Designing a minibinder against YigI

The target is the bacterial medium/long-chain acyl-CoA thioesterase YigI.

Target sequence: MVKFQPTDLHFEARVRSSFEKQGVMATIGAHLIKVVPGEVEIEFPYSLSLSQQNGYIHAGVMTTVVDSACGYAAYTLMPVEAEVLTIEYKVNFMSPAVGEIFKGSGKVVKAGRNITVCAGDVIAVANGKEKVVATMLATMIAVRT

Starting binder sequence: MIVELDEETKEEIRENLDETVAELRETQEKRAASFPGDESEEAAKILERRVKDWKETMLRLIE

The predicted pose of the binder on its target:
């Protein structure tokens, strides 16, 4: 297990403050369920308003949540003056997004001075069972303004 | 999003490229093994390609 140390002791407050400003998270009904150095989890419930034409959670919704989880995972390790931006990611959809609750998990794989690489998963919870329905590899950059 | 990288960031990518690929390969292999049954083998192929694609993307960004 990789153990990370935060640069800023107030990393959780910074993540939560940033999350609250994302209007899209309120639209999805998403909330933070874990914020620790190098790892963030976001949870949202199934809603028909988030579905694609066959009733599965839309790929874009899953991507929005897991991209944010990866970005915030990186953000927990950044200095207070930095902002996080996503340079690129690739998402693979592994199974139909069927469930009552969904979790977006982001974890730092490699933390550098400017570049942080994160891996993420979207996990569907149905009938007490968890299944990975999407995976992401994302590259984040720390920018100072 | 289109990002132009400064030389400091490009040097960071160059210096760490091989090590990062190795760490990604290891984490993605562990991730693939967590998929149930015969799904694990297919996941391994997808995730291995993802690491290769990541490396190619980094190489393009530092050109």
């Amino acid at each position: 297990m990789v153990k990370f140390q935060p640069t800023d002791l107030h990393f959780e407050a910074r993540v939560r403050s940033s999350f609250e400003k994302q209007g899209v998270m309120a639209t999805i009904g998403a909330h933070l369920i874990k914020v620790v150095p190098g790892e963030v989890e976001i949870e949202f419930p199934y809603s028909l308003s988030l579905s694609q034409q066959n009733g599965y959670i839309h790929a874009g919704v899953m991507t929005t949540v897991v991209d944010s989880a990866c970005g915030y995972a990186a953000y927990t390790l950044m200095p207070v003056e930095a902002e996080v931006l996503t340079i690129e990611y690739k998402v693979n959809f592994m199974s139909p997004a069927v469930g009552e609750i969904f979790k977006g998990s982001g974890k730092v794989v490699k933390a550098g001075r400017n570049i942080t690489v994160c891996a993420g998963d979207v996990i569907a919870v149905a009938n007490g069972k968890e299944k990975v329905v999407a995976t992401m590899l994302a590259t984040m950059i720390a920018v100072r303004t | 999003m289109i990002v132009e990288l400064d030389e400091e960031t490009k040097e960071e990518i160059r210096e760490n490229l091989d090590e990062t690929v190795a760490e990604l390969r290891e984490t993605q292999e562990k991730r693939a093994a967590s998929f149930p049954g015969d799904e694990s083998e297919e996941a391994a192929k997808i995730l291995e390609r993802r690491v290769k694609d990541w490396k190619e993307t980094m190489l393009r960004l530092i050109e």

Every structure and every effect on binding described here comes from computation, not measurement.

1. Should E19Q with W54V go into an affinity-maturation round? It is optional, since predicted binding is about the same, and the starting design stays the parent. In the binder's first helix, Q19 still touches target K110 but cannot form glutamate's salt bridge. In the second helix, W54 lies against target V117 and L137 and hydrogen-bonds to T139, while the smaller valine reaches only L137. Binder Q28 and R31 gain contacts nearby, which may offset the losses.

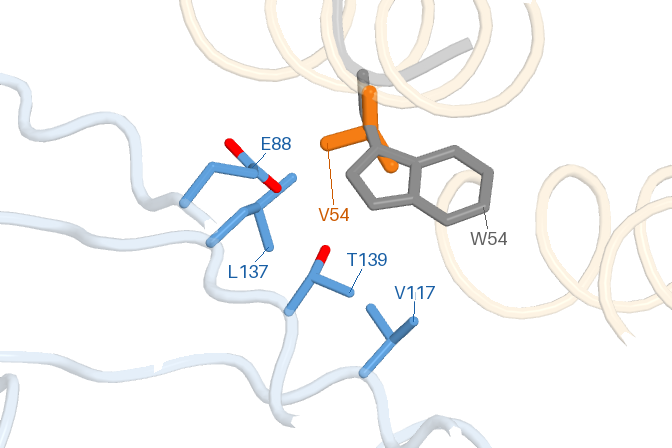
W54V beside target E88, V117, L137 and T139, with the old side chain in gray, the new one in orange and target residues in blue. Only one of the repeated predictions is pictured each time, with dashes for its possible hydrogen bonds; the text goes by what most predictions agree on, which may be fewer bonds.

2. Would T57E leave the binder holding the target any differently from the parent? Yes, it is predicted to bind more strongly, and this mutant becomes the parent. Both threonine and glutamate rest against target E88, so the local contact does not explain the gain. Elsewhere, binder R31 picks up target A119 and the G120 backbone, and L47 meets target T135 as R50 leaves it. One possibility is that removing threonine, whose branched side chain suits helices poorly, steadies the second helix.

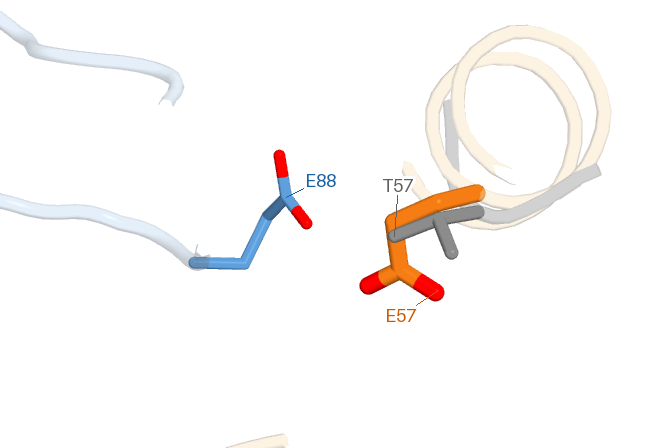
T57E beside target E88.

3. Does D18P with M58N improve binding, or is it a liability? The pair is a severe liability in the prediction, and the parent stays. Binder D18 has no lasting contact with the target, while M58, in the second helix, leans on target T139. The mutant cannot be placed on the target with confidence, so there are no new contacts to compare. Proline may disrupt the first helix, and asparagine may be too short and polar to replace methionine, but the two effects cannot be separated.

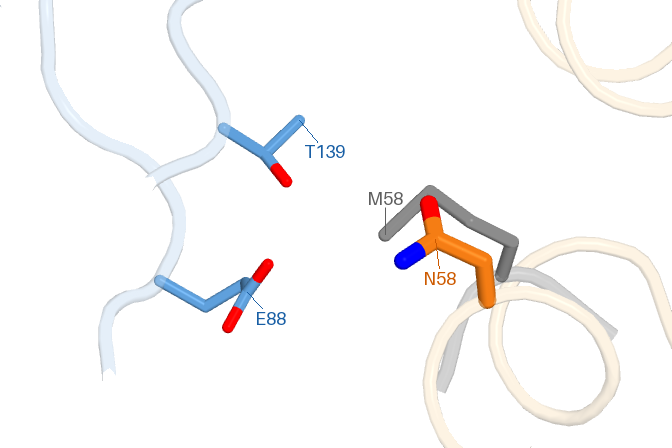
M58N with target E88 and T139.

4. Does the mutant with E8Q and R31A show enhanced affinity over the parent? No, its predicted affinity is diminished, and it is set aside. Early in the first helix, binder position 8 trades a salt bridge with target R113 for a hydrogen bond. Farther along, R31 touches target A119, hydrogen-bonds to the G120 backbone and pairs with D121, and alanine keeps none of this. The binder also loses its salt bridges from E23 to target K110 and from E39 to K131. The loss at 31 looks the likelier cause, though this mutant alone cannot settle it.

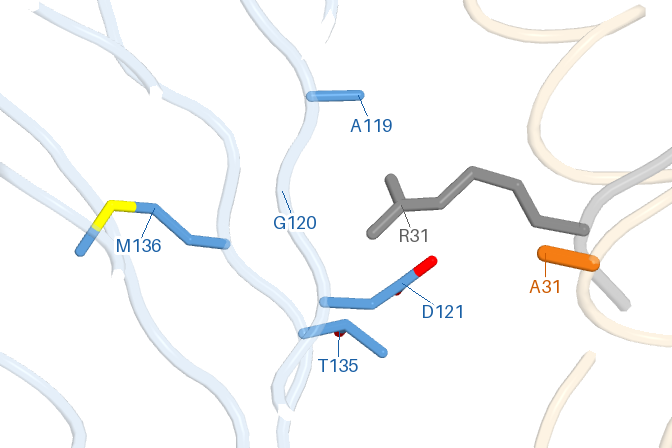
R31A near target A119, G120, D121, T135 and M136.

5. Should E12S with R50K be taken into affinity maturation? No, the pair is predicted to undermine binding badly, so the parent is kept. From the first helix, binder E12 nestles against the target's G112–N114 loop, hydrogen-bonding to the backbone of R113, N114 and I115 and to the N114 side chain. Serine only grazes R113. In the second helix, K50 keeps arginine's contacts with target K90 and N92 and adds T135 and L137. The lost network at 12 is therefore the natural suspect, since a carboxylate is well suited to accepting hydrogen bonds from backbone amides, but neither mutation is tested alone.

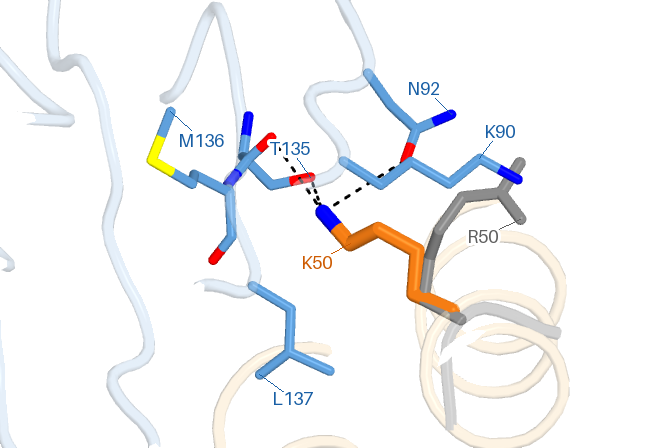
R50K among target K90, N92, T135, M136 and L137.

6. Would E23M with R50Q change how the binder holds the target? Yes, the modelled binding is stronger, and this mutant is the new parent, with T57E retained. In the first helix, M23 gives up a salt bridge with target K110 and instead lies against both V109 and K110, whose long carbon stem offers a nonpolar surface. Binder Q50 keeps target K90 and the hydrogen bond to N92, and adds contact with L137 and a hydrogen bond to T135. It also removes a positive charge from beside K90. Either mutation could be helping, or both.

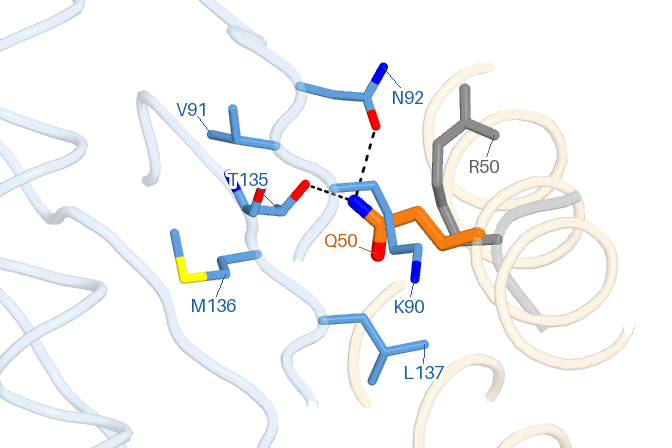
R50Q with target K90, V91, N92, T135, M136 and L137.

7. Is L5V an improvement or a liability? Neither, as it is predicted to be neutral, and the parent is unchanged. In the loop that opens the binder, leucine just brushes target I141, and valine brushes I87 and I141. Such glancing contacts probably contribute little with either side chain.

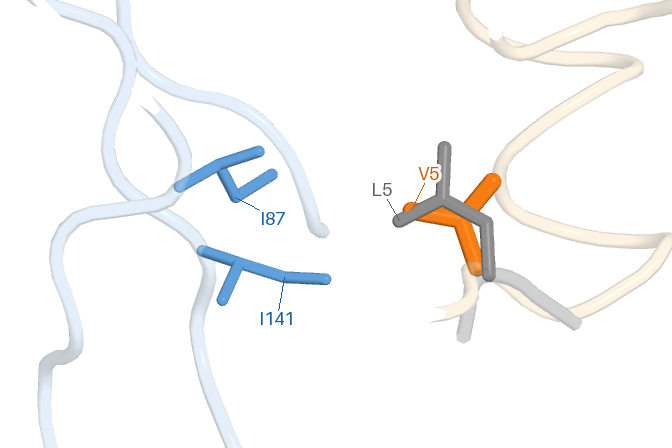
L5V near target I87 and I141.

8. Does the Q28N mutant have higher affinity than the parent? No, the computed affinity is comparable, and the parent stays. Binder Q28, in the first helix, only skims target L137, and the shorter asparagine makes no lasting contact. There seems to be little here to lose. Binder E39 also drops its salt bridge with target K131, while T20 and D53 gain contacts.

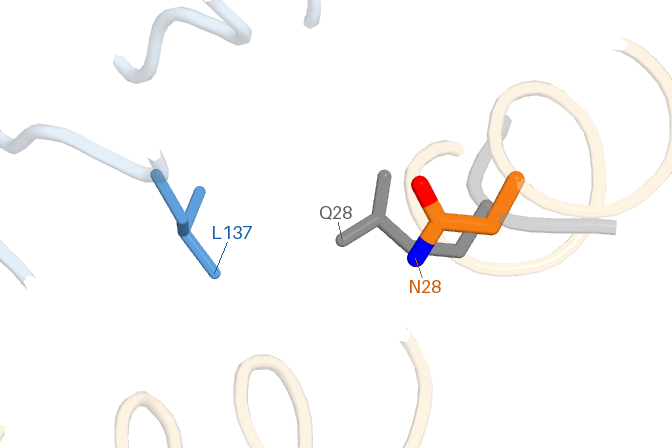
Q28N near target L137.

9. Do V3I and R31K belong in an affinity-maturation round? They are optional, with binding expected to be unaffected, and are not carried forward. Binder position 3, in the opening loop, stays clear of the target with either residue. K31 loses arginine's contacts with target A119 and G120, but keeps the salt bridge to D121 and adds a hydrogen bond to T135. Set beside the mutant containing R31A, this suggests that what counts is a long, positive side chain able to reach D121.

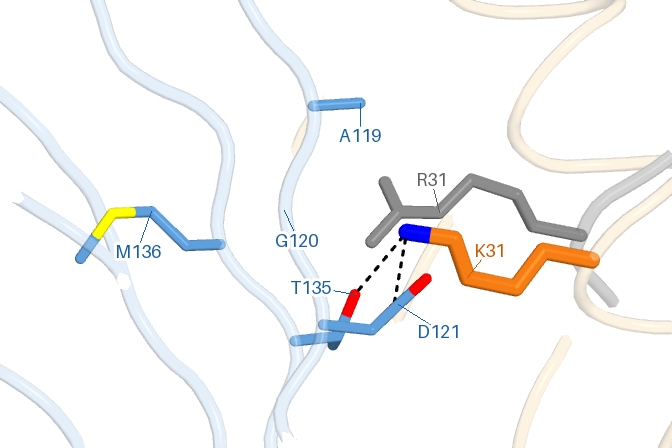
R31K with target A119, G120, D121, T135 and M136.

10. Would E8Q on its own make the binder behave any differently from the parent? No, predicted binding is essentially the same, and E8 is kept. The salt bridge to target R113 gives way to faint contact with R113 and N114. This points more firmly to R31A as the cause of the loss in mutant 4, although the parent has changed since then.

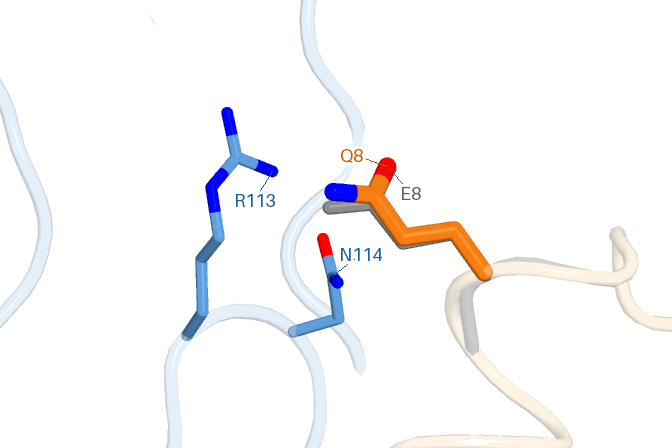
E8Q beside target R113 and N114.

11. Does E8L help binding or hurt it? It is predicted to do neither, so the parent stands. Leucine loses the salt bridge to target R113 and finds no nonpolar partner in its place. Elsewhere, binder D53 pairs with target K90 as Q50 moves off it. An exposed salt bridge competes with water, which may be why the one at position 8 is so easily spared.

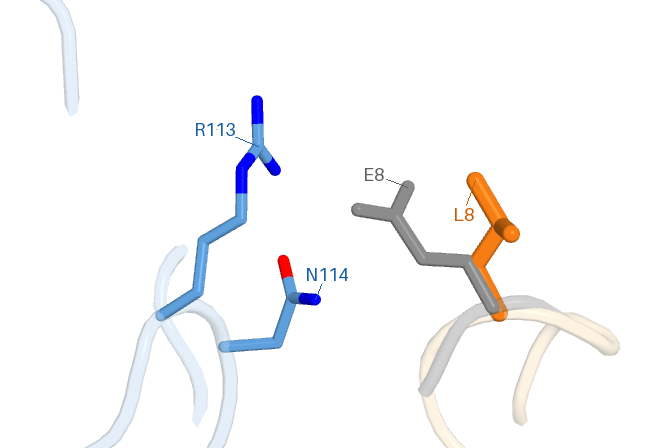
E8L near target R113 and N114.

12. Is affinity enhanced in the E57A mutant? No, it is computed to be comparable, and E57 remains. Glutamate rests against target E88, which alanine hardly reaches, and binder D53 again pairs with target K90. The earlier gain from T57E thus seems not to depend on glutamate's charge or length. Alanine and glutamate both favor helices more than threonine does, which fits the idea of a steadier helix without proving it.

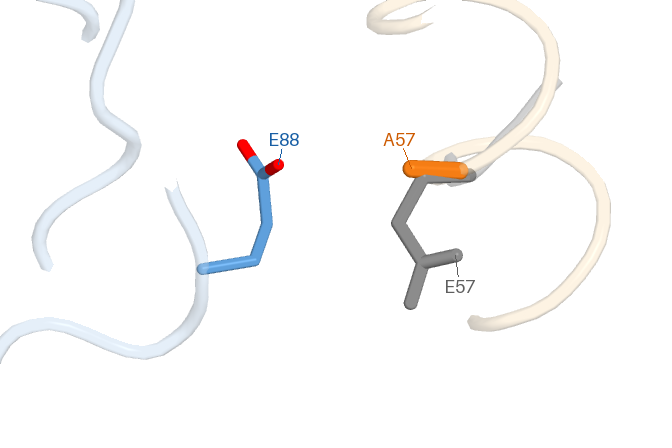
E57A beside target E88.

13. Should I46T go forward into affinity maturation? It is optional, since modelled binding seems unaffected, and the parent is retained. From the binder's second helix, both residues sit against target N92 and M94. Threonine is branched like isoleucine, and its smaller, partly polar side chain apparently serves as well on this mixed surface.

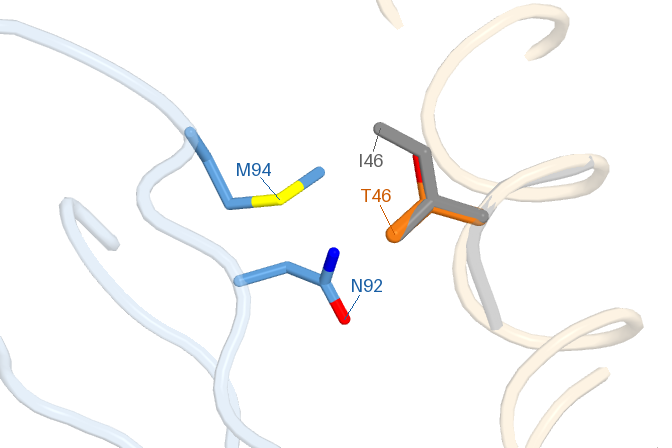
I46T against target N92 and M94.

14. Would F35Y with E39S make the binder hold on any differently? No, the prediction is essentially unchanged, and neither mutation is adopted. In the loop between the binder's helices, tyrosine covers target M94 and V132 just as phenylalanine does. In the second helix, S39 gives up glutamate's salt bridge with target K131. The aromatic contact appears to accept a hydroxyl group, and the salt bridge looks dispensable.

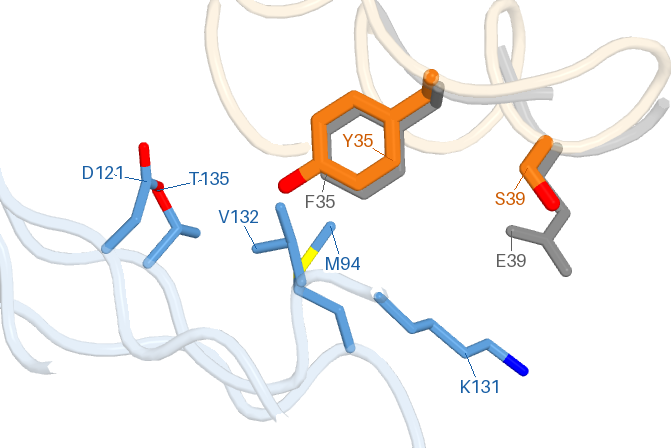
F35Y and E39S with target M94, D121, K131, V132 and T135.

15. Does L24I improve binding, or is it a liability? Neither, for it is neutral in the prediction, and L24 stays. From the first helix, leucine meets a hydrophobic patch formed by target V109, V117 and L137. Isoleucine lets go of V109 but keeps V117 and L137. With the same volume and nonpolar character, it presumably covers the patch well enough.

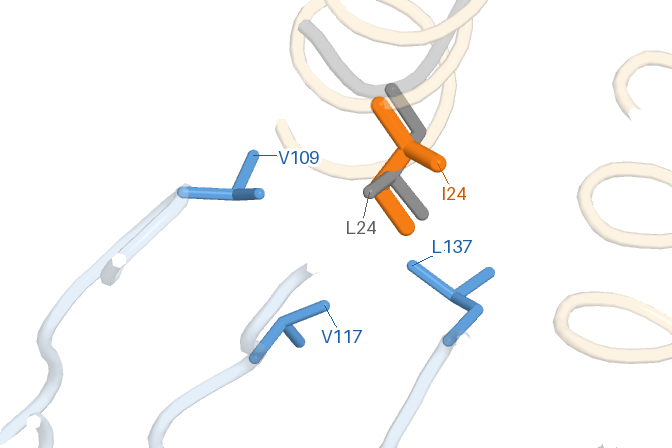
L24I against target V109, V117 and L137.

16. Does the E8F mutant show greater affinity than the parent? No, the expected affinity is comparable, and the parent is kept. An aromatic ring can stack against arginine, but phenylalanine here makes no lasting contact with target R113 or any other target residue. Once more, losing the salt bridge has no evident cost.

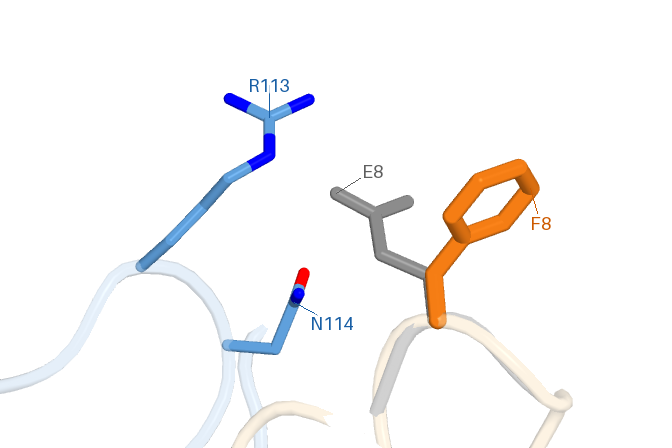
E8F near target R113 and N114.

17. Are I2L and W54Y worth including in affinity maturation? They are optional, as predicted binding is about level, and the parent stays. In the binder's opening loop, L2 loses isoleucine's contact with target I87. Binder Y54 keeps target V117 but loses L137 and tryptophan's hydrogen bond to T139. Together with the valine in mutant 1, this suggests that partial cover of the hydrophobic patch is enough from this position.

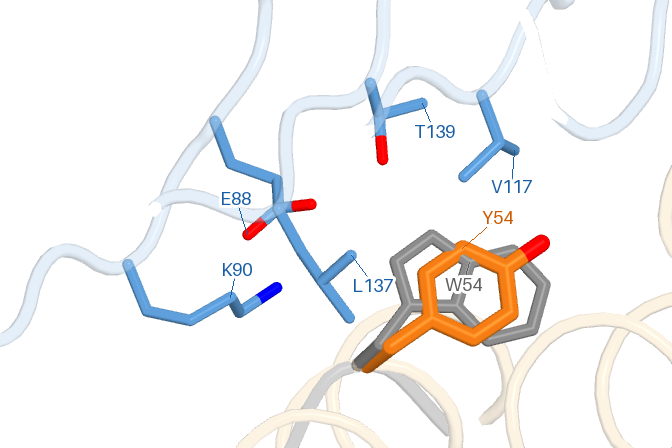
W54Y with target E88, K90, V117, L137 and T139.

18. Would E8N leave binding any different from the parent's? No, it is predicted to be much the same, so E8 remains. The short, neutral asparagine loses the salt bridge to target R113 and forms nothing steady instead. Polar, aliphatic and aromatic replacements all fare alike at binder position 8, which suggests that it contributes little.

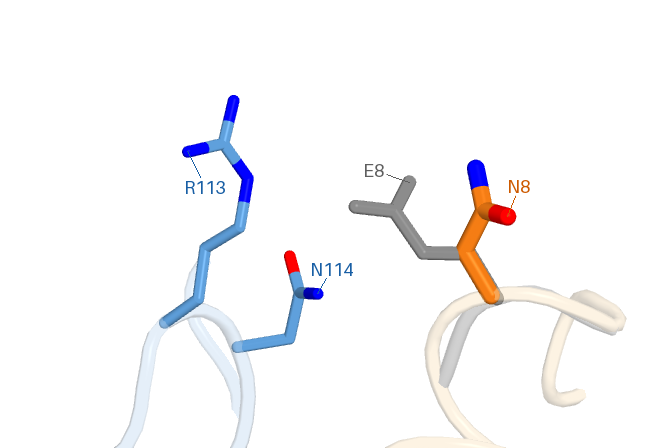
E8N near target R113 and N114.

19. Is L24W a gain for binding or a liability? It is a predicted liability, and the parent is kept. Tryptophan retains leucine's contacts with target V109, V117 and L137 and extends to C118 and A119, so lost contacts at this position do not explain the result. Since isoleucine is tolerated, the bulky ring may crowd the space between the first helix and the target's strands. Touching more residues need not mean fitting better.

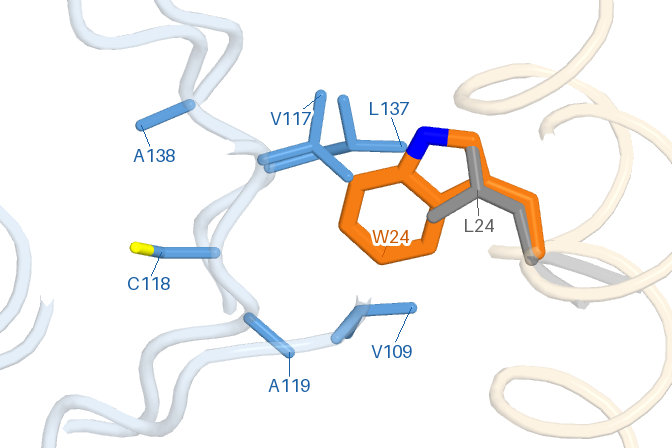
L24W among target V109, V117, C118, A119, L137 and A138.

The best design overall is mutant 6, which carries E23M, R50Q and T57E. It is predicted to bind far better than the starting design, and its interface is modelled with confidence.

Final binder sequence: MIVELDEETKEEIRENLDETVAMLRETQEKRAASFPGDESEEAAKILERQVKDWKEEMLRLIE

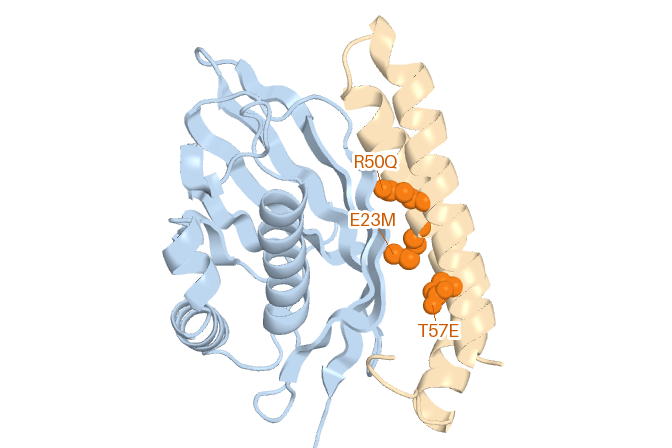
The whole final complex, with the target in pale blue, the binder in pale orange and the side chains that differ from the start as orange spheres.

What, then, does YigI want from a binder? The predictions favor two intact helices lying across its strands, with well-fitted nonpolar side chains over target V109, V117 and L137. Binder position 24 does best with leucine or isoleucine, while 54 accepts tryptophan, tyrosine or valine in the combinations tried. Methionine at 23, against target V109 and K110, and glutamine at 50, hydrogen-bonding to target N92 and T135, are favored as a pair. Position 57 prefers glutamate or alanine to threonine. Near target M94, an aromatic ring at 35 and isoleucine or threonine at 46 are compatible with predicted binding.

The polar contacts that appear to matter most come from binder E12, which grips the backbone of target R113 through I115, and from arginine or lysine at 31, which pairs with target D121. Both conclusions are inferred from double mutants. The salt bridges from binder positions 8 and 39 seem expendable, and conservative changes at 2, 3, 5 and 28 make little predicted difference. The predictions argue against tryptophan at 24, against mutants that shorten the side chain at 12 or 31 to serine or alanine respectively, and against combining a proline at 18 with asparagine in place of M58.